# A minibinder on the surface of a 4'-phosphopantetheinyl transferase

The surface covered by this binder combined a patch of leucine and aromatic side chains, a cluster of acidic residues, a histidine-bearing strand and a loop carrying a tryptophan. It belonged to a 4'-phosphopantetheinyl transferase superfamily protein from Comamonadaceae. The 71-residue minibinder met it mainly through helix 2, with further contacts from the following loop and helix 3.

Target sequence: MKIHLACGGVEAVLASAPLAESWLTDSESARLARLVTNKRRSQFLAARWQARWLLAQAFGGLPHDWPLQAPEDAPPCLAGRADLHLSISHSGSFTACAAGAVPMGLDLEAPPDRRRDVAGLIDLCCTPAERLLLVAPQREALFHELWTVKEAWLKRRGEWIAPKRLQELDAKPAEEGDVRTWTGEGWRIALCTQEEATKWHTARPVPVRRWQVADGA

Starting binder: DDRDDRDRDDERDRDRDRGDDVELRRLRDLYDFLQRRMENSDDDGPNPKGRKELERLLKKIKRRIDEYRKR

Computed backbone of the complex, before any changes:
Amino acid sequence: MKIHLACGGVEAVLASAPLAESWLTDSESARLARLVTNKRRSQFLAARWQARWLLAQAFGGLPHDWPLQAPEDAPPCLAGRADLHLSISHSGSFTACAAGAVPMGLDLEAPPDRRRDVAGLIDLCCTPAERLLLVAPQREALFHELWTVKEAWLKRRGEWIAPKRLQELDAKPAEEGDVRTWTGEGWRIALCTQEEATKWHTARPVPVRRWQVADGA
Amino acid sequence: DDRDDRDRDDERDRDRDRGDDVELRRLRDLYDFLQRRMENSDDDGPNPKGRKELERLLKKIKRRIDEYRKR
Repeated sequence: MKIHLACGGVEAVLASAPLAESWLTDSESARLARLVTNKRRSQFLAARWQARWLLAQAFGGLPHDWPLQAPEDAPPCLAGRADLHLSISHSGSFTACAAGAVPMGLDLEAPPDRRRDVAGLIDLCCTPAERLLLVAPQREALFHELWTVKEAWLKRRGEWIAPKRLQELDAKPAEEGDVRTWTGEGWRIALCTQEEATKWHTARPVPVRRWQVADGA
Repeated sequence: DDRDDRDRDDERDRDRDRGDDVELRRLRDLYDFLQRRMENSDDDGPNPKGRKELERLLKKIKRRIDEYRKR
């Protein structure tokens, strides 16, 4: 079995989608109604259509018929298909998803349009060992990669990222690690899973490295 | 809300003002990053514990930003 992957632009995905009323489930409609801005609503709709498209590409059927749910206190899931796992992430103008028969966590980060001073984030979120990795000239890029790694690792376990939790996790590059990272045009992705086989259904990104995360809690 | 509050390069450092400008930019970058993360969390489903912790942190950071703006 493979982990199936997609990443694309929010606007491009929405342009390909039917009107939302024709495919949203009740739990997704309830979630959409709570989103305040048109930007957030567009991101949500794009993510949910892309996931349907990916499921149809990977497992068949029509995208419209895939029964995605938006539970109140849980990650996205599929009604009647507990054998399939789904992870969704969006950042800026991009959305990504992963689907497969084994658990996974996916995190997508689009870098900001301008440089960011990450010193405060490093102080808040990184262990002493991680700080030794975060040296010039690639400090900012490596911090964002490290962030996606920890996010993906937590998402696989059903946890939401919080600053205190991040300091309990120590991530380092490792050839046998269960978190893999890629870069695409204007974004980066981390995938945490025990399934080695992957298939990208959108333009294939460049692999970067593997990471291992140790939980010192 | 401008996320990039650039200092221009050729001014000679005035120790206190340069230190305050650097720290303020770091606080703004920290705030903007965490705020964006909180706004993006709908993909993961609601997480009331993590959300409250992040909200408290954002409020603390905002207070520190306001303190520098008074200086």

All structures and effects described here came from a predictive model, and binding was never measured. Each mutant was made from, and compared with, the current lead, meaning the best design up to that point.

## The binder's N-terminus and the middle of helix 2

The change R3->I replaced an arginine in the binder's N-terminal loop that had no lasting contact with the target. Predicted affinity stayed about level, and the starting design remained the current lead. Isoleucine found no partner either, although binder R51 came to rest against target W160.

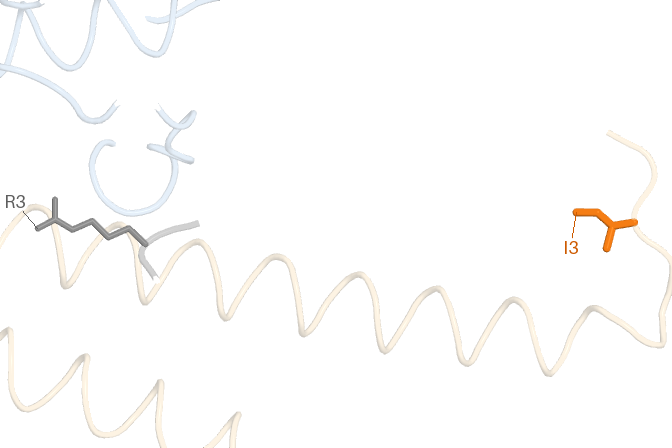
R3->I, with the old binder laid onto the new pose, the old side chain gray and the new one orange; target residues, blue in close-ups, were too distant to be drawn. In every panel, a dashed line is a polar contact in that particular model; only those that persist from model to model count as bonds in the text.

In helix 2, F33->Y added a hydroxyl to a ring that lay against target R116, L121, H144 and W147. The change was predicted to boost binding and was carried forward. Tyrosine hydrogen-bonded to target E109 and added F143 to its neighbours while leaving R116, and binder L34 reached target W147. A ring with a polar tip plausibly suited a hydrophobic patch bordered by an acid, though the gain could have come from the adjusted packing as much as from the hydrogen bond.

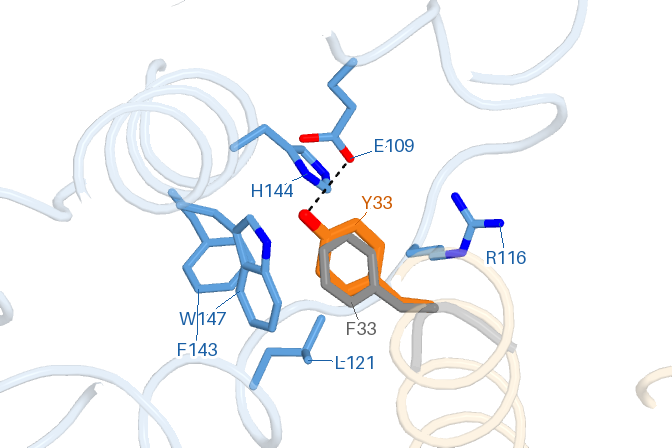
F33->Y among target E109, R116, L121, F143, H144 and W147.

## The target's W160 loop and leucine patch

G45->F altered the loop after helix 2, where glycine had only grazed target R31, P71, E72 and A74. Predicted affinity rose, and this mutant became the current lead. The ring settled among target A74, P75, K155, G158, E159 and W160, and the residue's backbone hydrogen-bonded to W160. A side chain here probably filled empty space, and replacing glycine may also have steadied the loop.

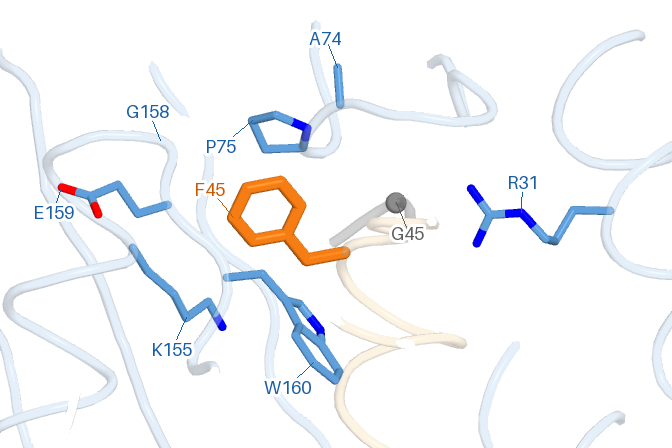
G45->F with target R31, A74, P75, K155 and G158 to W160.

L34->N put a small amide in place of a helix 2 leucine that touched target L121, L124 and W147. The mutant was expected to be a far weaker binder and was dropped. It could not be placed reliably on the target, so its contacts were unknown. The likely cost was a polar group facing a hydrophobic surface with few hydrogen-bond partners.

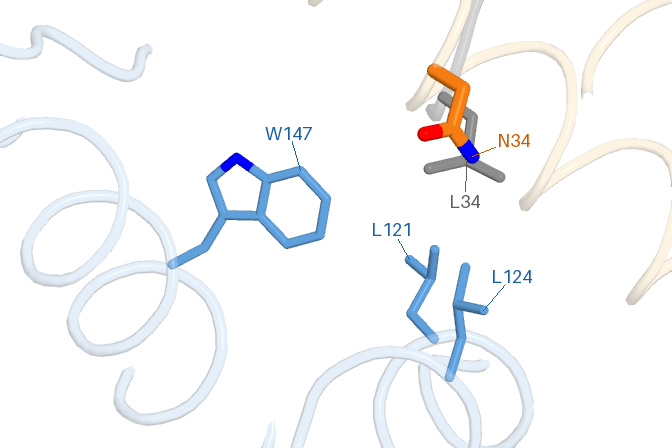
L34->N beside target L121, L124 and W147.

On helix 3, R51->M replaced an arginine that just brushed target W160. There was little effect on predicted affinity, and the current lead stood. Methionine lay more fully against the tryptophan, but that contact apparently added little.

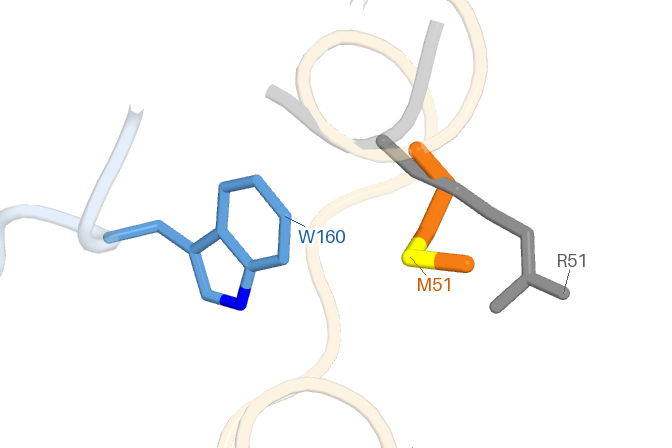
R51->M next to target W160.

L30->Q made a polar residue of the helix 2 leucine resting on target L121. This mutant was expected to bind about as well as the current lead, which kept L30. Glutamine held the L121 contact and reached target G120, while binder L34 lost touch with target L124. Position 30 may have lain near the edge of the patch, where an amide could stay hydrated.

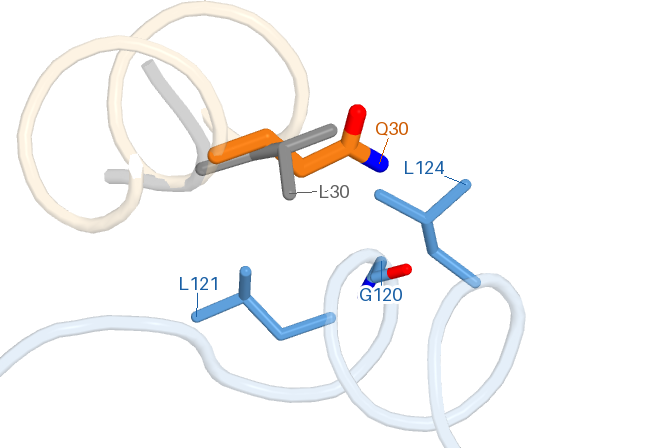
L30->Q with target G120, L121 and L124.

## The target's acidic residues

Y33->Q/R37->K/P46->E/L54->Q changed helix 2, the loop and helix 3 together. Binder Y33 had bonded to target E109 amid the aromatic residues, and binder R37 had formed salt bridges with target D107 and E151. Binder P46 had touched target R31 and E72, and binder L54 had touched target W160 and P163.

Predicted affinity fell sharply, and none of the changes was kept. In a shifted pose, Q33 lost target F143, H144 and W147, while K37 paired with target E109 instead of the former two acids. E46 formed salt bridges with target R31 and R34, and Q54 bonded to the backbone of target I161. The new polar contacts probably could not repay the lost packing and charge pairs, but no single change could be blamed.

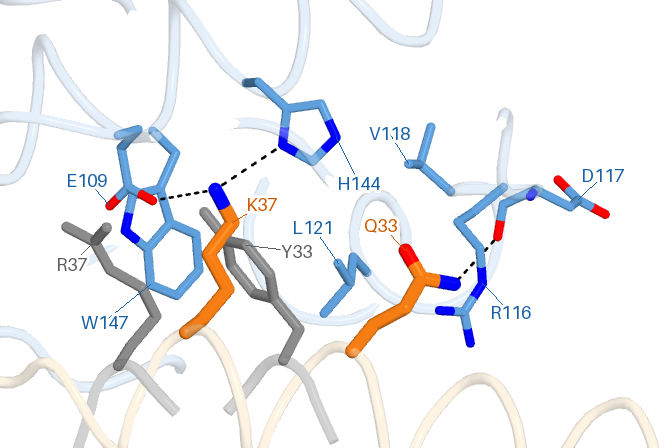
Y33->Q/R37->K near target E109, R116, D117, L121, H144 and W147.

At the start of helix 3, P48->R replaced a proline in glancing contact with target D73. Predicted binding was essentially unchanged, so the current lead stayed. The arginine gained a salt bridge and a backbone hydrogen bond with D73, while the salt bridge from binder D32 to target R116 disappeared. Surface charge pairs compete with water, which may explain the lack of net gain.

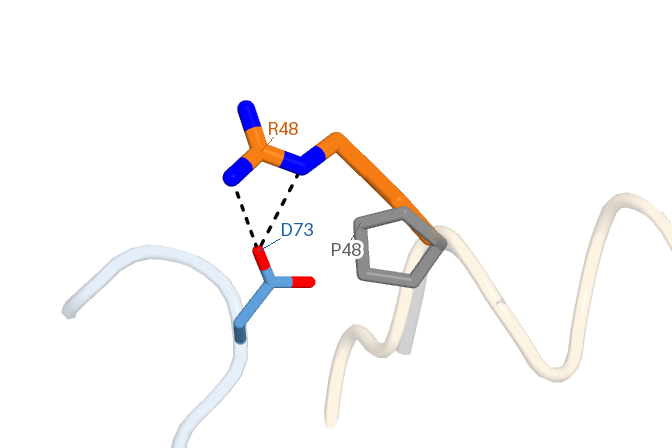
P48->R beside target D73.

## Around the target's H90 strand

D43->Y removed an aspartate near the end of helix 2 that paired with target R40, touched H90 and bonded through its backbone to R31. The change was predicted to diminish binding greatly and was rejected. Tyrosine lay against target L35 and H90 but made neither polar link. A bulky neutral ring was probably a poor substitute for a small acid beside the target's arginines.

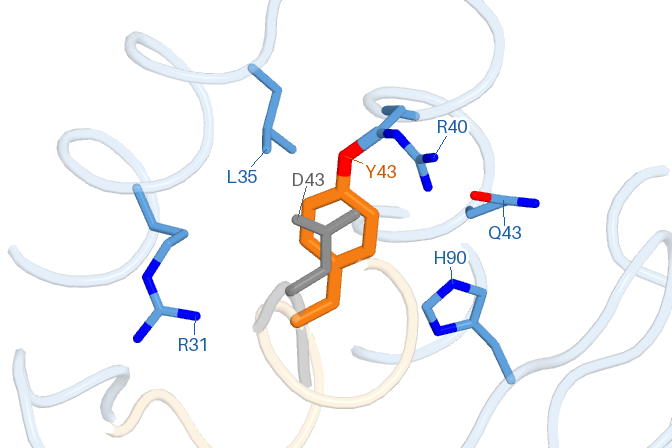
D43->Y among target R31, L35, R40, Q43 and H90.

The neighbouring change, D44->T, removed an aspartate that lay along target I88, S89 and H90 and hydrogen-bonded to both the backbone and side chain of H90. Predicted affinity held steady, and D44 stayed. Threonine still touched I88 and H90 without those bonds, suggesting that they contributed little on balance.

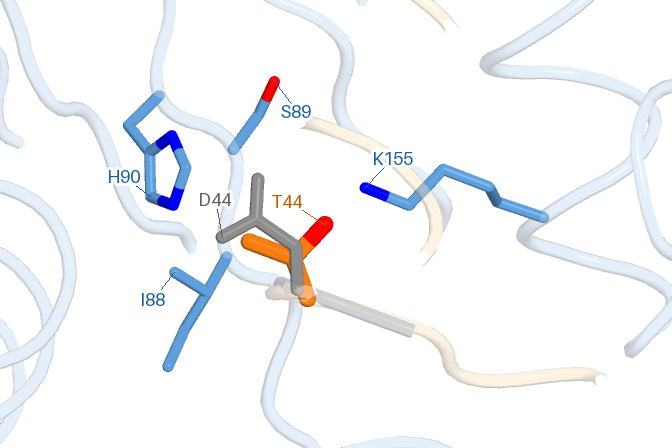
D44->T with target I88, S89, H90 and K155.

## The target's aromatic residues and R116 rim

Y33->F took the hydroxyl off the binder ring that bonded to target E109 and sat against R116, L121, F143, H144 and W147. The mutant was expected to be neither a stronger nor a weaker binder, and tyrosine was retained. Phenylalanine kept all those neighbours except E109. With F45 now in the binder, the hydroxyl seemed dispensable, and the contacts did not explain why it had helped earlier.

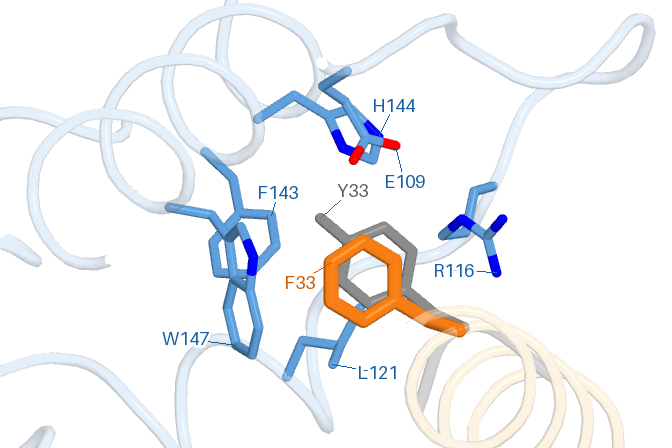
Y33->F amid target E109, R116, L121, F143, H144 and W147.

L30->M/Y33->E/D42->S/E53->K replaced the leucine on target L121 and the tyrosine in the aromatic patch. It also replaced binder D42, which skimmed target R31 and W160, and binder E53, which skimmed target A162 and K164. Predicted affinity hardly moved, and the current lead was unchanged.

E33 gave up the aromatic contacts and came close to the like charge of target E109, but formed a salt bridge with target R116. M30 touched target G120 and L121, while S42 and K53 made little or no contact. The new charge pair may have offset the missing ring, although the changes were not separated.

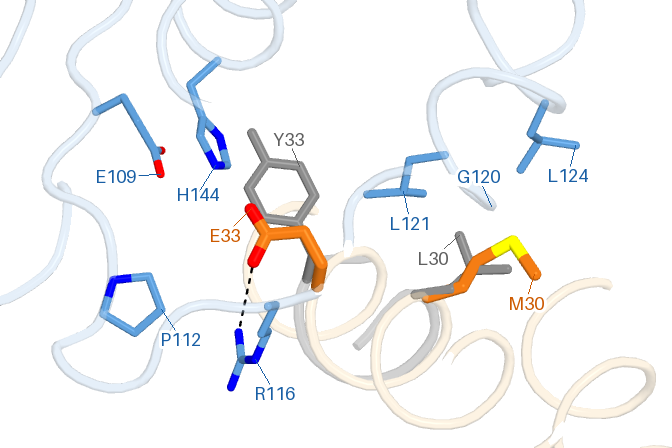
L30->M/Y33->E with target E109, R116, G120, L121, L124 and H144.

In the binder's loop, N47->A shortened an asparagine that leaned on target W160. A steep fall in predicted affinity followed, and N47 was kept. Alanine still touched W160, so the contacts did not account for the loss. Asparagine often supports turns, and it may have been holding the loop in shape.

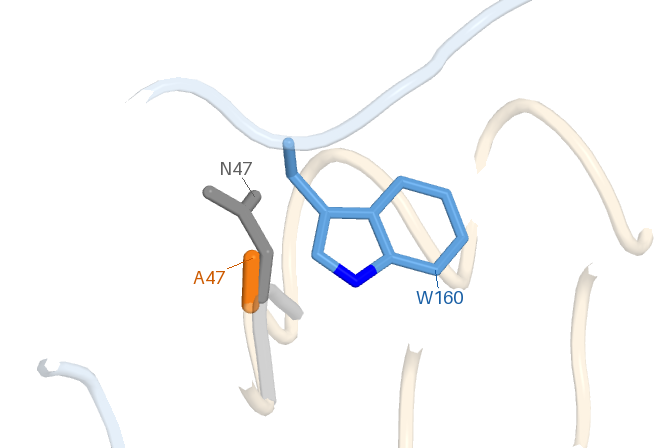
N47->A against target W160.

D29->Y replaced a helix 2 aspartate that paired with target R114, touched R116 and bonded to the backbone of D117. Binding was predicted to be much the same, and the change was not adopted. Tyrosine lay against target R116, V118, L121 and H144, with a hydrogen bond to H144, while binder D32 lost its salt bridges. Packing appeared to have been traded evenly for charge pairing.

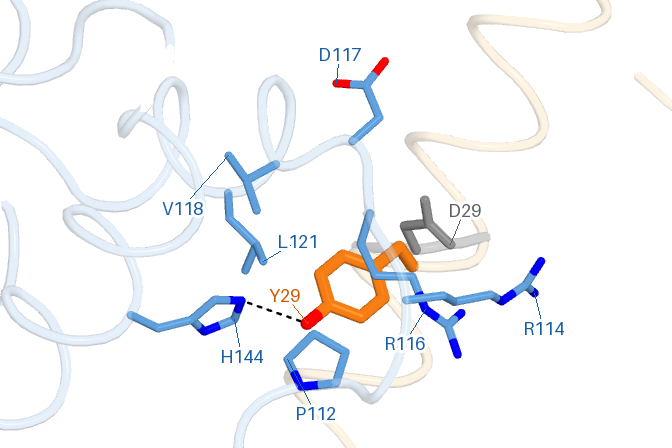
D29->Y near target R114, R116, D117, V118, L121 and H144.

R25->H/L30->F/Y33->H/P48->A altered the binder's leucine on target L121 and its tyrosine in the aromatic patch, along with R25 and P48, which lightly met target R115 and D73 respectively. This combination was expected to be a weaker binder and was set aside. F30 spread across target G120, L121 and L124, but H33 reached only R116 and L121. H25 had no stable partner, and the backbone of A48 bonded to target D73. Lost contact with target W147, from both H33 and binder L34, may have gone uncompensated, though any of the four changes could have contributed.

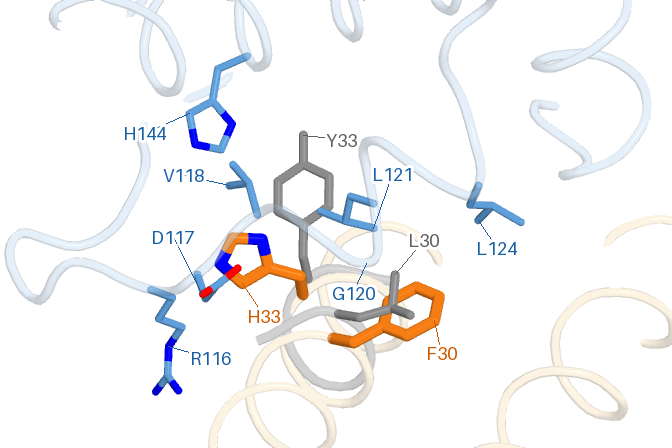
L30->F/Y33->H beside target R116, G120, L121, L124 and H144.

## The binder's connecting loop and flanking helices

F45->Q exchanged the loop's ring, which lay among target A74, P75, K155 and G158 to W160, for an amide. Predicted affinity was about equal, and F45 remained. Glutamine touched only target P75, while binder E39 gained a salt bridge with target R40. The earlier benefit at this position may therefore have owed more to replacing glycine than to aromatic packing.

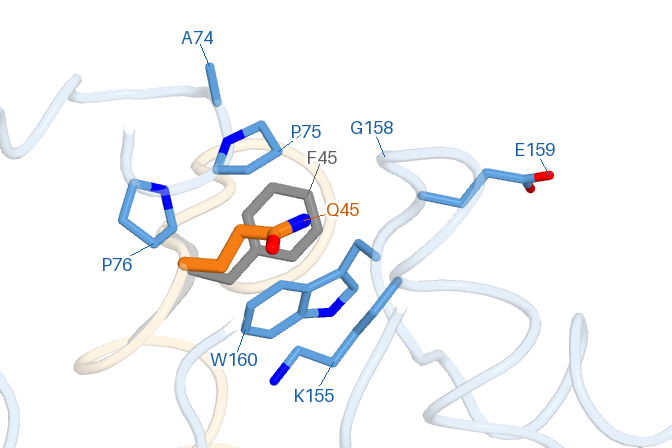
F45->Q with target A74, P75, P76, K155 and G158 to W160.

D32->N/N40->E/D42->N/P48->R redistributed charge along helix 2 and the start of helix 3. Binder D32 had paired with target R114 and R116, and binder N40 had hydrogen-bonded to target H90. Binder D42 had only skirted target R31 and W160, as P48 had target D73. Together the changes were predicted to boost binding, and all four entered the current lead.

E40 lay on target H90 and S91 and bonded to the backbone of G92. N42 rested on target W160, R48 engaged target D73, and N32 kept only faint contact with target R116. Nearby, binder R36 formed a salt bridge with target E109, and binder M38 met target W147. Helix 2 may have seated better overall. P48->R had made no clear difference alone, and the other changes were never isolated.

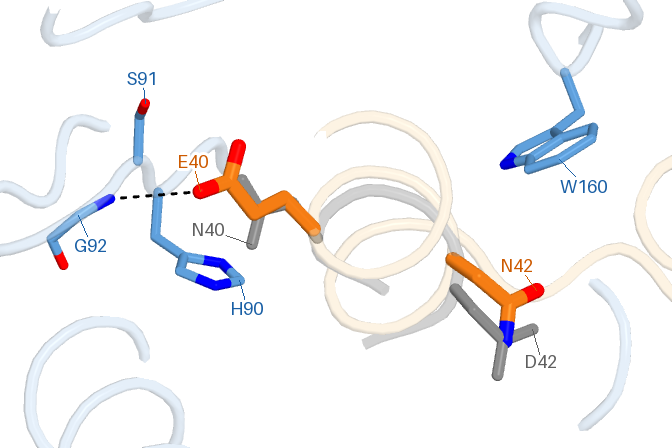
N40->E/D42->N with target H90, S91, G92 and W160.

R51->M was tried in this new background, where the binder's arginine still only grazed target W160. It left predicted binding about where it was and was not kept. Methionine again settled against the tryptophan, suggesting that extra contact from this position mattered little.

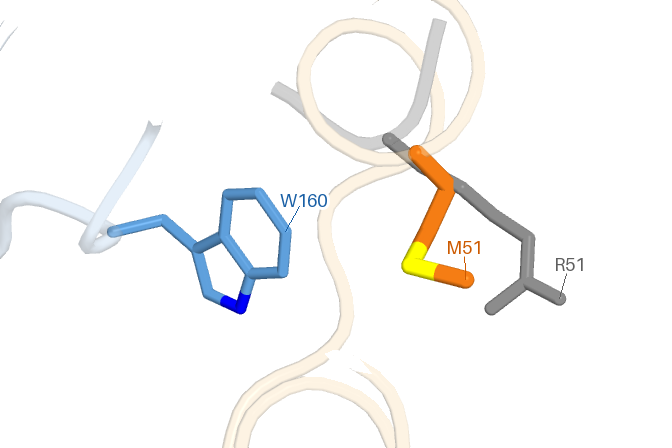
R51->M alongside target W160.

## The interface as a whole

The best design carried D32->N/F33->Y/N40->E/D42->N/G45->F/P48->R. It was expected to be a far stronger binder than the starting design, and its interface was modelled with confidence.

Final binder: DDRDDRDRDDERDRDRDRGDDVELRRLRDLYNYLQRRMEESNDDFPNRKGRKELERLLKKIKRRIDEYRKR

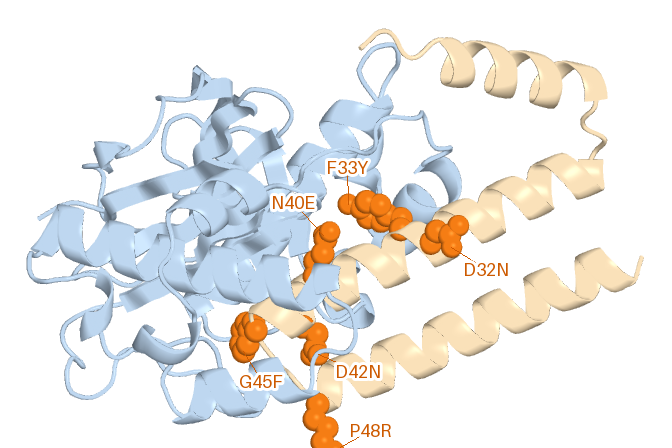
The whole final complex, with the target pale blue, the binder pale orange and side chains that differ from the start as orange spheres.

The predictions favored a helix with a hydrophobic centre and well-placed charges around it. Single changes pointed most clearly to three binder positions: leucine at 34 against target L121, L124 and W147, aspartate at 43 beside target R40, and asparagine at 47 by target W160. The substitutions to avoid were a polar amide at 34, a bulky neutral ring at 43 and truncation at 47, each of which sharply lowered predicted affinity.

At binder position 33, tyrosine or phenylalanine suited the aromatic patch. Glutamate was tolerated in one combination, whereas glutamine and histidine appeared only in combinations predicted to bind more weakly. Position 45 did better with phenylalanine than with glycine, and glutamine served about as well as the ring. Arginine at 37, facing the target's acids, and the set of N32, E40, N42 and R48 were also favored, though only on the evidence of grouped changes. Binder positions 3, 29, 30, 44 and 51 accepted the single changes tried with little predicted effect, making them the likeliest places to vary.